An antibody against a Bacillales ferredoxin domain

The surface this antibody covers runs along a helix and the loop that follows it, reaching a second helix, a strand and the C-terminal tail. The target is a (2Fe-2S) ferredoxin domain-containing protein from Bacillales, possibly just one domain of it.

Target: MDLEGRSDHFLMCHGKSCTRKGAEAVTNVIRETLAERDPAKTVHTTKTWCNGQCKHGPIVILYPKGTWYRSLTPILAKQLVLATLQQQPFFNHRFYRYTKGRFQKENDPKEG

Starting antibody Fv: VH: EVQLVESGGGLVKPGGSLKLSCAASGFDIDDYHMSWVRQTPEKRLEWVAMIKAGSDKKYYPDSVKGRFTISRDNAKNTLYLQMSSLRSEDTAMYYCARIGNLFGFDYWGQGTLVTVSA VL: DIQMTQSPASQSASLGESVTITCLASQTDSDFVAWYQQKPGKSPQLLIYALSTLEDGVPSRFSGSGSGTKFSFKISSLQAEDFVSYYCQQSLGHRWTFGGGTKLEIK

Here is the predicted structure of the unmutated complex.
Amino acid sequence: MDLEGRSDHFLMCHGKSCTRKGAEAVTNVIRETLAERDPAKTVHTTKTWCNGQCKHGPIVILYPKGTWYRSLTPILAKQLVLATLQQQPFFNHRFYRYTKGRFQKENDPKEG
Amino acid sequence: EVQLVESGGGLVKPGGSLKLSCAASGFDIDDYHMSWVRQTPEKRLEWVAMIKAGSDKKYYPDSVKGRFTISRDNAKNTLYLQMSSLRSEDTAMYYCARIGNLFGFDYWGQGTLVTVSA
Amino acid sequence: DIQMTQSPASQSASLGESVTITCLASQTDSDFVAWYQQKPGKSPQLLIYALSTLEDGVPSRFSGSGSGTKFSFKISSLQAEDFVSYYCQQSLGHRWTFGGGTKLEIK
């Protein structure tokens, strides 16, 4: 596998708690969507062990941007892939960003 | 609470210029793609400008390219649309809009009316 | 450039009925489709994004579907507040195109 052609990398948690909460279904959708929509193979995926946030699982991390997503569902995972392929931010269930040399926790989403 | 408030609309003669402002609150304007969308008197919706989150990259349809410039001031949390060489077909309600997930416009201001008439 | 042909331009219906509004795009890309409601004197309001995903707080009687170049928006069990205008929108290549709109009127 050649990393020079990659722009993004999903690190998908398969620790015990994330797996119990549905990480396999999330991973399947991510990989299936990439197989269909990323013929140039610009996005890589890796299953990982526990990352310390499994109580909020399933967790997916978008590397190298450093964005963490919590409590993903198959629908949200597909949307995350589509946004990533278009180089646009994805906001649903985003709970950490890496900006200005630090991880920053997200403010509460849409409260109207 | 997310809010977008436009101002600066008015009556202007053909060939004239006008600068619209959109004050944003409840979110950091630099974190989202931001856009201007107009609605003509015939009620058609037309996208007129977008500026990307965290950058100065800008996009325009051919109908306004070269005449309109979108910009933002992150310190004031304010989006701008500079319009020049205005034509009668630019008459519309101009909305400031935030681009959310998968390019949907998830929040809109109330609009500011621009009338181009002799 | 994407062109969006929305039909019908207007539609009469009765309370409790269902209606379907259609948009045809000139180019294929079904993932970046949104639907908006606009009440008289108000700005548009996002109902559906990503073809079929309801925005938070939007009643389940609204739905979206489609594939290829054809997209449908359905309102089931019409309520009095639903008799307003609706717009489709597609995005491709950092460009946005709206359909011409559909005004829904009570019969």

All structures here are modelled, and every verdict on binding is a prediction drawn from those models, not a measurement. H: and L: mark the antibody's heavy and light chains, each numbered sequentially, and unprefixed residues belong to the target. Each round mutates the reference, the best design so far, and is judged against it.

Round 1. In CDR-H1, H:Tyr32 rests against Phe91 of the target's loop. What does H:Tyr32 to Trp do?

Prediction: The mutation is predicted to impair binding sharply. The model finds no reliable placement for the antibody. Tryptophan would normally suit an aromatic neighbour, and the contacts leave this result unexplained.

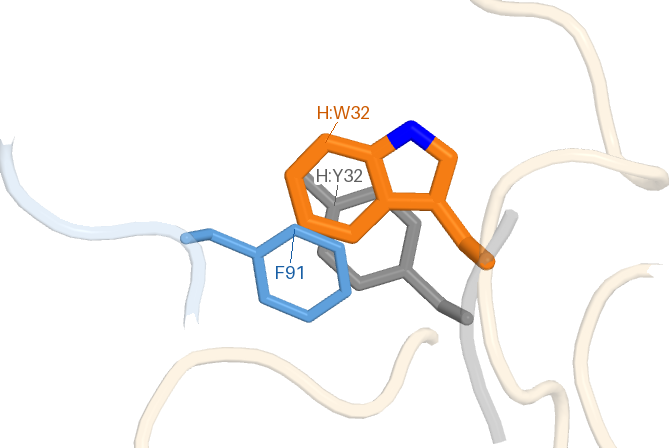
H:Tyr32 to Trp beside Phe91, with the old side chain gray, the new one orange and the target's residues blue. Each close-up shows one of several predicted models, with close polar atoms joined by dashes; the discussion ignores those that don't recur across predictions.

Round 2. H:Asp31 forms a salt bridge with Arg97, while L:Asp31 forms one with Arg37 and lies against Leu82. What follows from H:Asp31 to Trp together with L:Asp31 to Ala?

Prediction: Binding is predicted to be greatly impaired, and no dependable complex emerges. Removing the partners of two arginines is a plausible cause, though the mutations cannot be weighed separately.

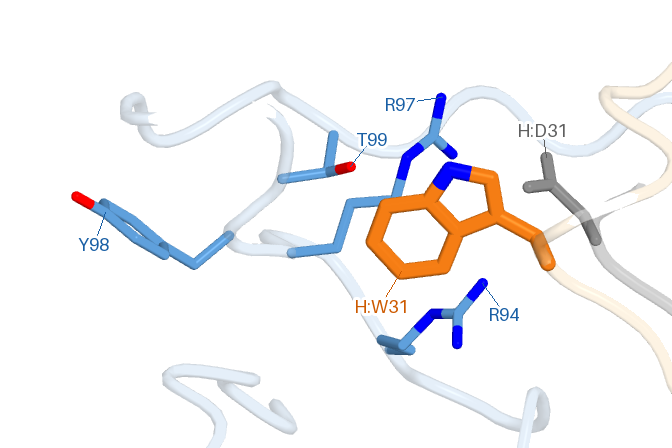
H:Asp31 to Trp, with Arg94, Arg97, Tyr98 and Thr99.

Round 3. H:Tyr32 touches Phe91, whereas H:Tyr107 in CDR-H3 has no lasting target contact. How does H:Tyr32 to Ile fare alongside H:Tyr107 to Leu?

Prediction: The pair is predicted to impair binding. H:Ile32 still meets Phe91 and H:Leu107 makes no stable contact, but a salt bridge from L:Glu55 to Lys110 disappears. Either mutation might shift the fit indirectly.

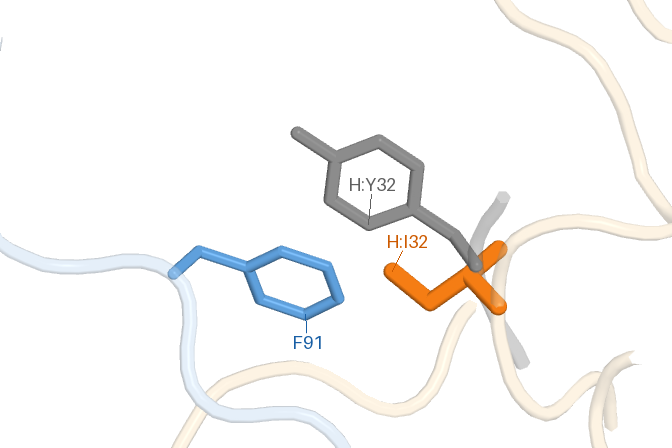
H:Tyr32 to Ile beside Phe91.

Round 4. H:Leu102 in CDR-H3 sits against Gln79 and Leu82 on the helix, and L:Asp31 pairs with Arg37. What about H:Leu102 to Ile with L:Asp31 to Ser?

Prediction: A large impairment of binding is predicted, with the antibody's position left uncertain. Isoleucine branches closer to the backbone and serine lacks a charge, so either shape or charge could be responsible.

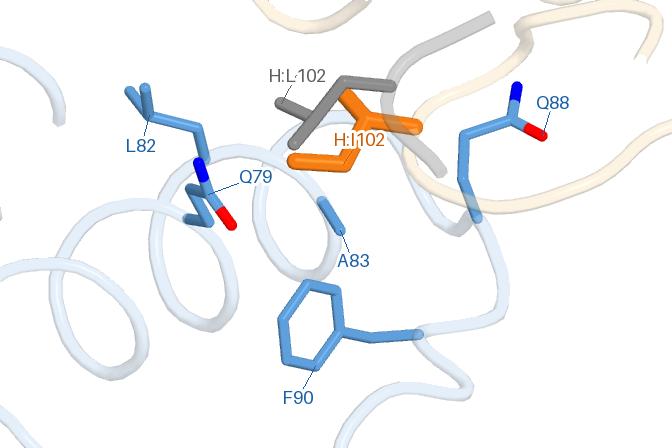
H:Leu102 to Ile, with Gln79, Leu82, Ala83, Gln88 and Phe90.

Round 5. Near that helix contact of H:Leu102, the framework residue L:Tyr49 hydrogen-bonds to Asn92. What comes of H:Leu102 to His and L:Tyr49 to Phe?

Prediction: Together they are predicted to impair binding severely, yielding no trustworthy structure. Histidine brings polarity next to Leu82 and phenylalanine lacks the bonding hydroxyl; both may contribute.

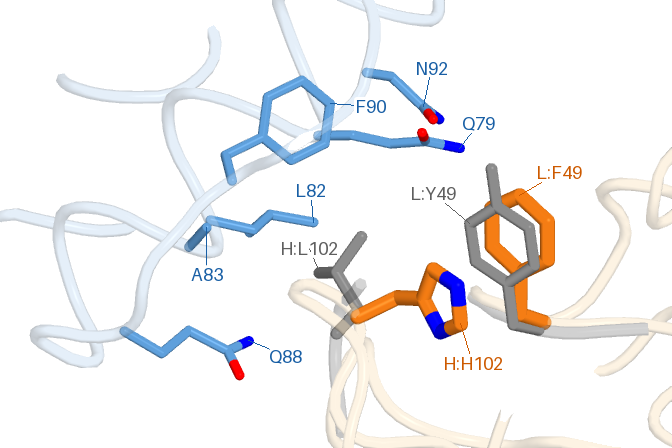
H:Leu102 to His and L:Tyr49 to Phe, overlaid on the earlier design's pose, with Gln79, Leu82, Ala83, Gln88, Phe90 and Asn92.

Round 6. H:Gly100 in CDR-H3 only grazes Gln88 and Phe91. What is the effect of H:Gly100 to Leu?

Prediction: This single mutation is predicted to impair binding greatly, and the model cannot settle on a complex. The loop may need glycine's small size or its backbone freedom.

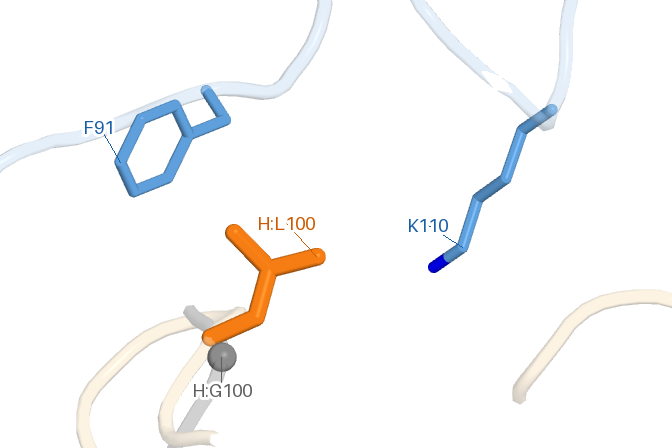
H:Gly100 to Leu, with Phe91 and Lys110.

Round 7. H:Asp31 pairs with Arg97, and L:Phe32 in CDR-L1 leans on Leu82 and Gln86. How does the design respond to H:Asp31 to Trp plus L:Phe32 to Leu?

Prediction: Predicted binding is badly impaired, without a credible placement. Both variants carrying H:Trp31 fare poorly, which suggests the salt bridge matters, but each has a second mutation.

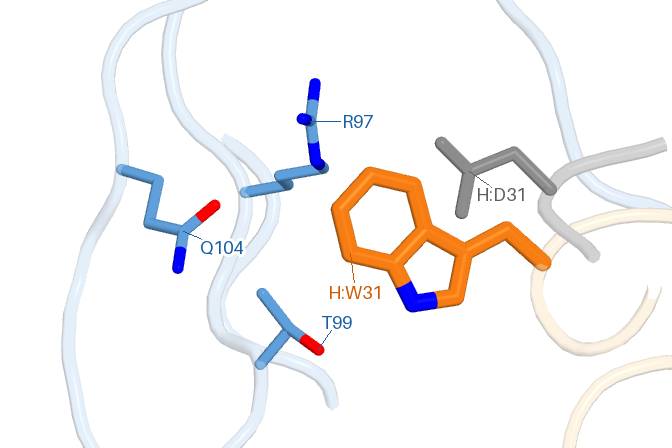
H:Asp31 to Trp, with Arg97, Thr99 and Gln104.

Round 8. H:Gly100 brushes Gln88 and Phe91, while H:Phe103 lies against Gln88 and bonds to it through its own backbone. What do H:Gly100 to Gln and H:Phe103 to Tyr bring?

Prediction: They are predicted to impair binding heavily, leaving no reliable structure. Losing the glycine could suffice, as in round 6, so the tyrosine's effect is unknown.

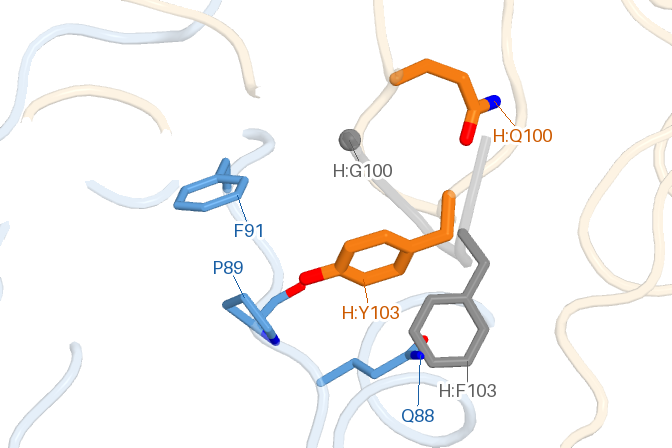
H:Phe103 to Tyr and H:Gly100 to Gln, with Gln88, Pro89 and Phe91.

Round 9. The ring of L:Phe32 contacts Leu82 and Gln86. What happens with L:Phe32 to Tyr?

Prediction: The mutation is predicted to improve binding, and this design becomes the reference. L:Tyr32 hydrogen-bonds to the backbone of Leu82. Elsewhere, H:His33 now meets Gln88, H:Ala53 meets Pro89 and H:Leu102 meets Phe90, although the L:Glu55 bridge to Lys110 is lost. The added hydroxyl probably helps seat the antibody more closely against the loop.

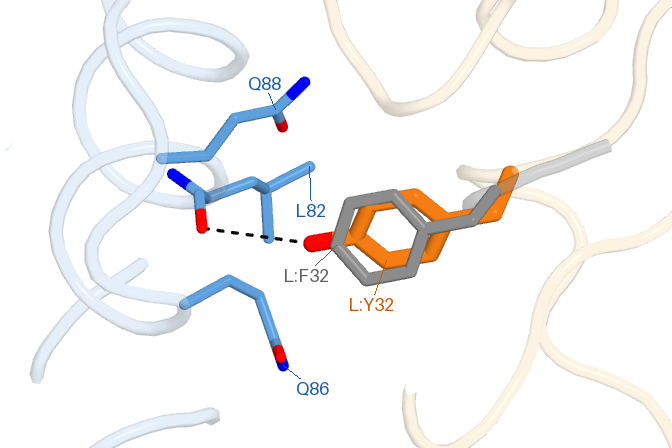
L:Phe32 to Tyr, with Leu82, Gln86 and Gln88.

Round 10. H:Tyr32 touches Phe91. H:Asn101 lies against Phe90 and Phe91, hydrogen-bonding to Asn92 and the Phe91 backbone. What results from H:Tyr32 to Trp with H:Asn101 to Asp?

Prediction: Binding is predicted to improve, and both mutations enter the reference. H:Trp32 spans Phe91, Pro109 and Lys110. H:Asp101 keeps both phenylalanine contacts, bonds to the backbones of Phe91 and Asn92, and rests against Lys110 in a salt bridge. H:Arg98 also gains a bond to the Lys110 backbone, so holding the tail is the likely benefit. The same tryptophan fares poorly in round 1, suggesting that its effect depends on H:Asp101, L:Tyr32 or both.

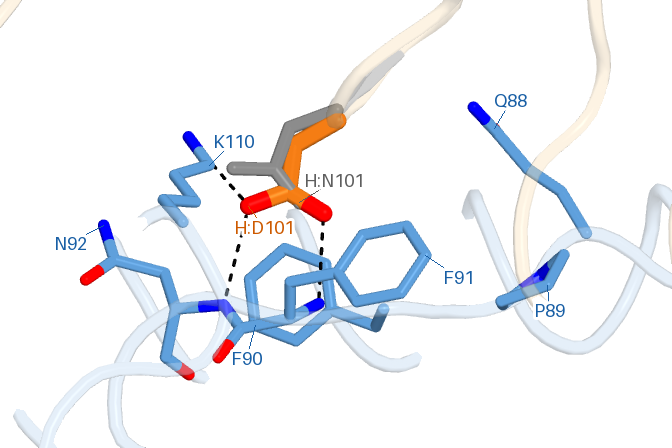
H:Asn101 to Asp, with Gln88, Pro89, Phe90, Phe91, Asn92 and Lys110.

Round 11. H:Ile99 in CDR-H3 scarcely reaches Gln88 and Phe91, and L:Thr53 in CDR-L2 hydrogen-bonds to Gln79. Where do H:Ile99 to Leu and L:Thr53 to Ser lead?

Prediction: The pair is predicted to impair binding steeply, with no convincing complex. Serine keeps a hydroxyl and leucine stays hydrophobic, so the contacts offer no clear explanation.

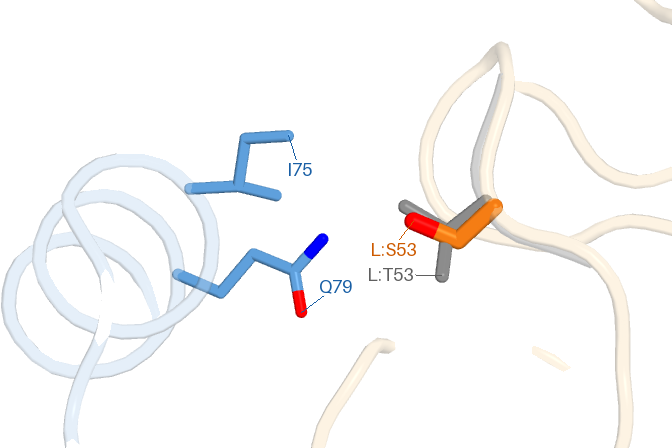
L:Thr53 to Ser, overlaid on the earlier design's pose, with Ile75 and Gln79.

Round 12. The H:Gly100 backbone now bonds to Gln88, and H:Asp101 links Phe90, Phe91 and Asn92 with Lys110. How do H:Gly100 to Met and H:Asp101 to Tyr perform?

Prediction: A severe impairment of binding is predicted, and the placement becomes unreliable. Both mutations add bulk at the centre of the interface, and one removes the charge facing Lys110; either could account for it.

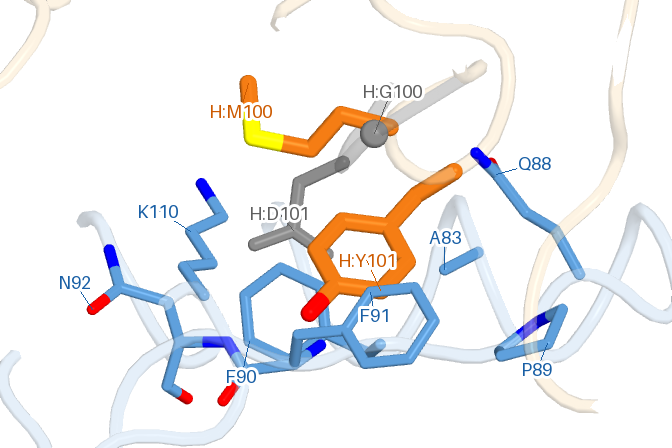
H:Asp101 to Tyr and H:Gly100 to Met, overlaid on the earlier design's pose, with Ala83, Gln88, Pro89, Phe90, Phe91, Asn92 and Lys110.

Round 13. Starting from those same contacts with the loop and Lys110, what about H:Gly100 to Thr and H:Asp101 to Leu?

Prediction: These too are predicted to impair binding greatly, giving no dependable structure. Leucine cannot reproduce the aspartate's polar bonds, and even threonine may be too much in place of glycine.

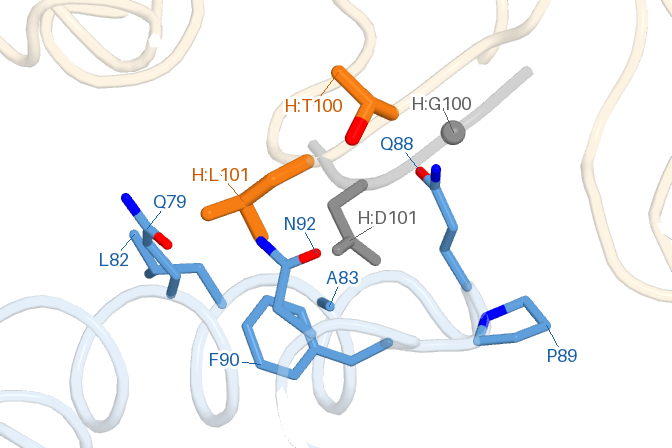
H:Asp101 to Leu and H:Gly100 to Thr, with Gln79, Leu82, Ala83, Gln88, Pro89, Phe90 and Asn92.

Round 14. H:Ile99 only skims Gln88 and Phe91, and L:Trp96 in CDR-L3 has no persistent target contact. What do H:Ile99 to Val and L:Trp96 to Ser do?

Prediction: They are predicted to improve binding, and both join the reference. Neither new residue gains a contact. Instead, H:Lys52 bonds to Gln87, H:Phe103 meets Gln86 and L:His94 bonds to the Gln86 backbone, while H:Asp101 loses its packing against Lys110 but keeps the salt bridge. Smaller side chains may let neighbouring loops settle closer, though neither mutation can be credited alone.

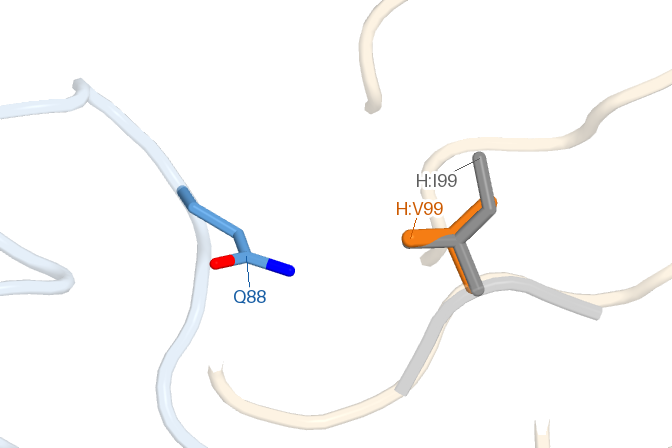
H:Ile99 to Val beside Gln88.

Round 15. At the base of CDR-H3, H:Arg98 hydrogen-bonds to the Lys110 backbone. What follows from H:Arg98 to Gln?

Prediction: The mutation is predicted to impair binding substantially. H:Gln98 holds no stable target contact, and the bridge between H:Asp101 and Lys110 also vanishes. The longer arginine probably keeps the tail positioned for that pairing.

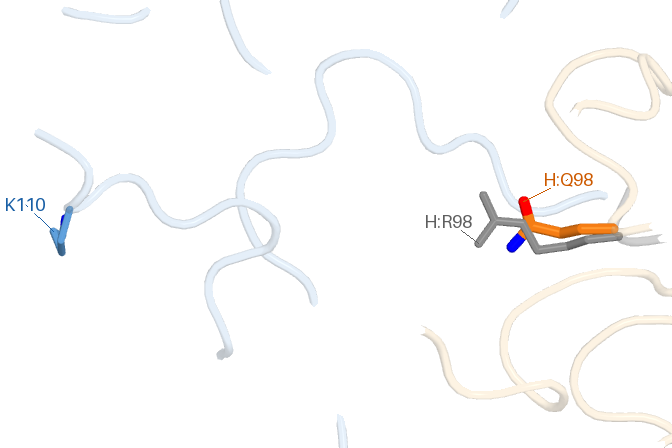
H:Arg98 to Gln beside Lys110.

Round 16. H:Phe103 rests against Gln86 and Gln88. What does H:Phe103 to Asp do?

Prediction: Binding is predicted to be strongly impaired, with no credible complex. A short, charged side chain probably cannot replace the broad ring against these glutamines.

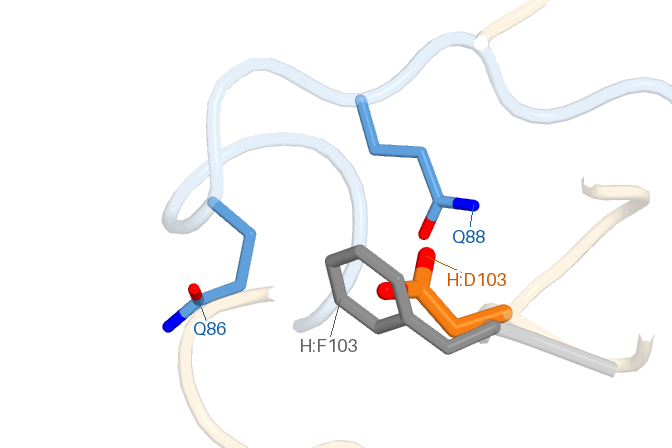
H:Phe103 to Asp, overlaid on the earlier design's pose, with Gln86 and Gln88.

The best design overall comes from round 14 and carries L:Phe32 to Tyr, H:Tyr32 to Trp, H:Asn101 to Asp, H:Ile99 to Val and L:Trp96 to Ser. Its interface is modelled with confidence, and its predicted binding is far better than the starting antibody's.

Final antibody Fv: VH: EVQLVESGGGLVKPGGSLKLSCAASGFDIDDWHMSWVRQTPEKRLEWVAMIKAGSDKKYYPDSVKGRFTISRDNAKNTLYLQMSSLRSEDTAMYYCARVGDLFGFDYWGQGTLVTVSA VL: DIQMTQSPASQSASLGESVTITCLASQTDSDYVAWYQQKPGKSPQLLIYALSTLEDGVPSRFSGSGSGTKFSFKISSLQAEDFVSYYCQQSLGHRSTFGGGTKLEIK

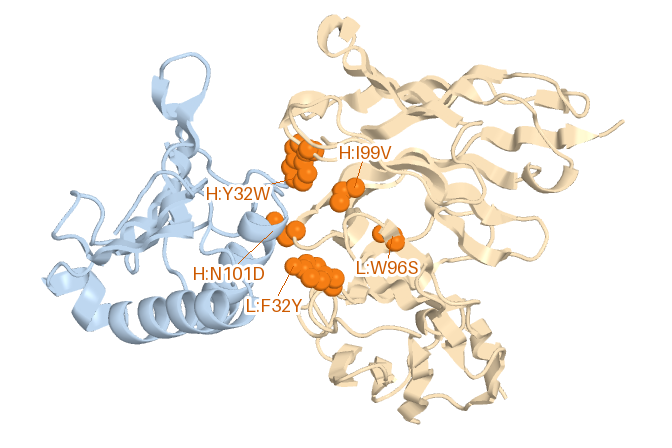
The whole final complex, with the target pale blue, the antibody pale orange and the side chains that differ from the start as orange spheres.

What, then, does this target want? The predictions favor a CDR-H3 fitted to the stretch from Gln79 to Asn92: glycine at H:100, aspartate at H:101 bonding to the loop backbone and Lys110, leucine at H:102 against the helix, and phenylalanine at H:103 over Gln86 and Gln88. They favor arginine at H:98 to hold the tail, tyrosine at L:32 beside the helix and, in that setting, tryptophan at H:32. The smaller H:Val99 and L:Ser96 are favored as a pair.

Around the rim, the models support keeping aspartates at H:31 and L:31 opposite Arg97 and Arg37, and the hydrogen bonds of L:Tyr49 and L:Thr53, although these positions, like H:102, are only tested in pairs. They argue against a side chain at H:100, a shorter residue like glutamine at H:98, an acid at H:103, and stripping the negative charges that face the target's arginines and Lys110.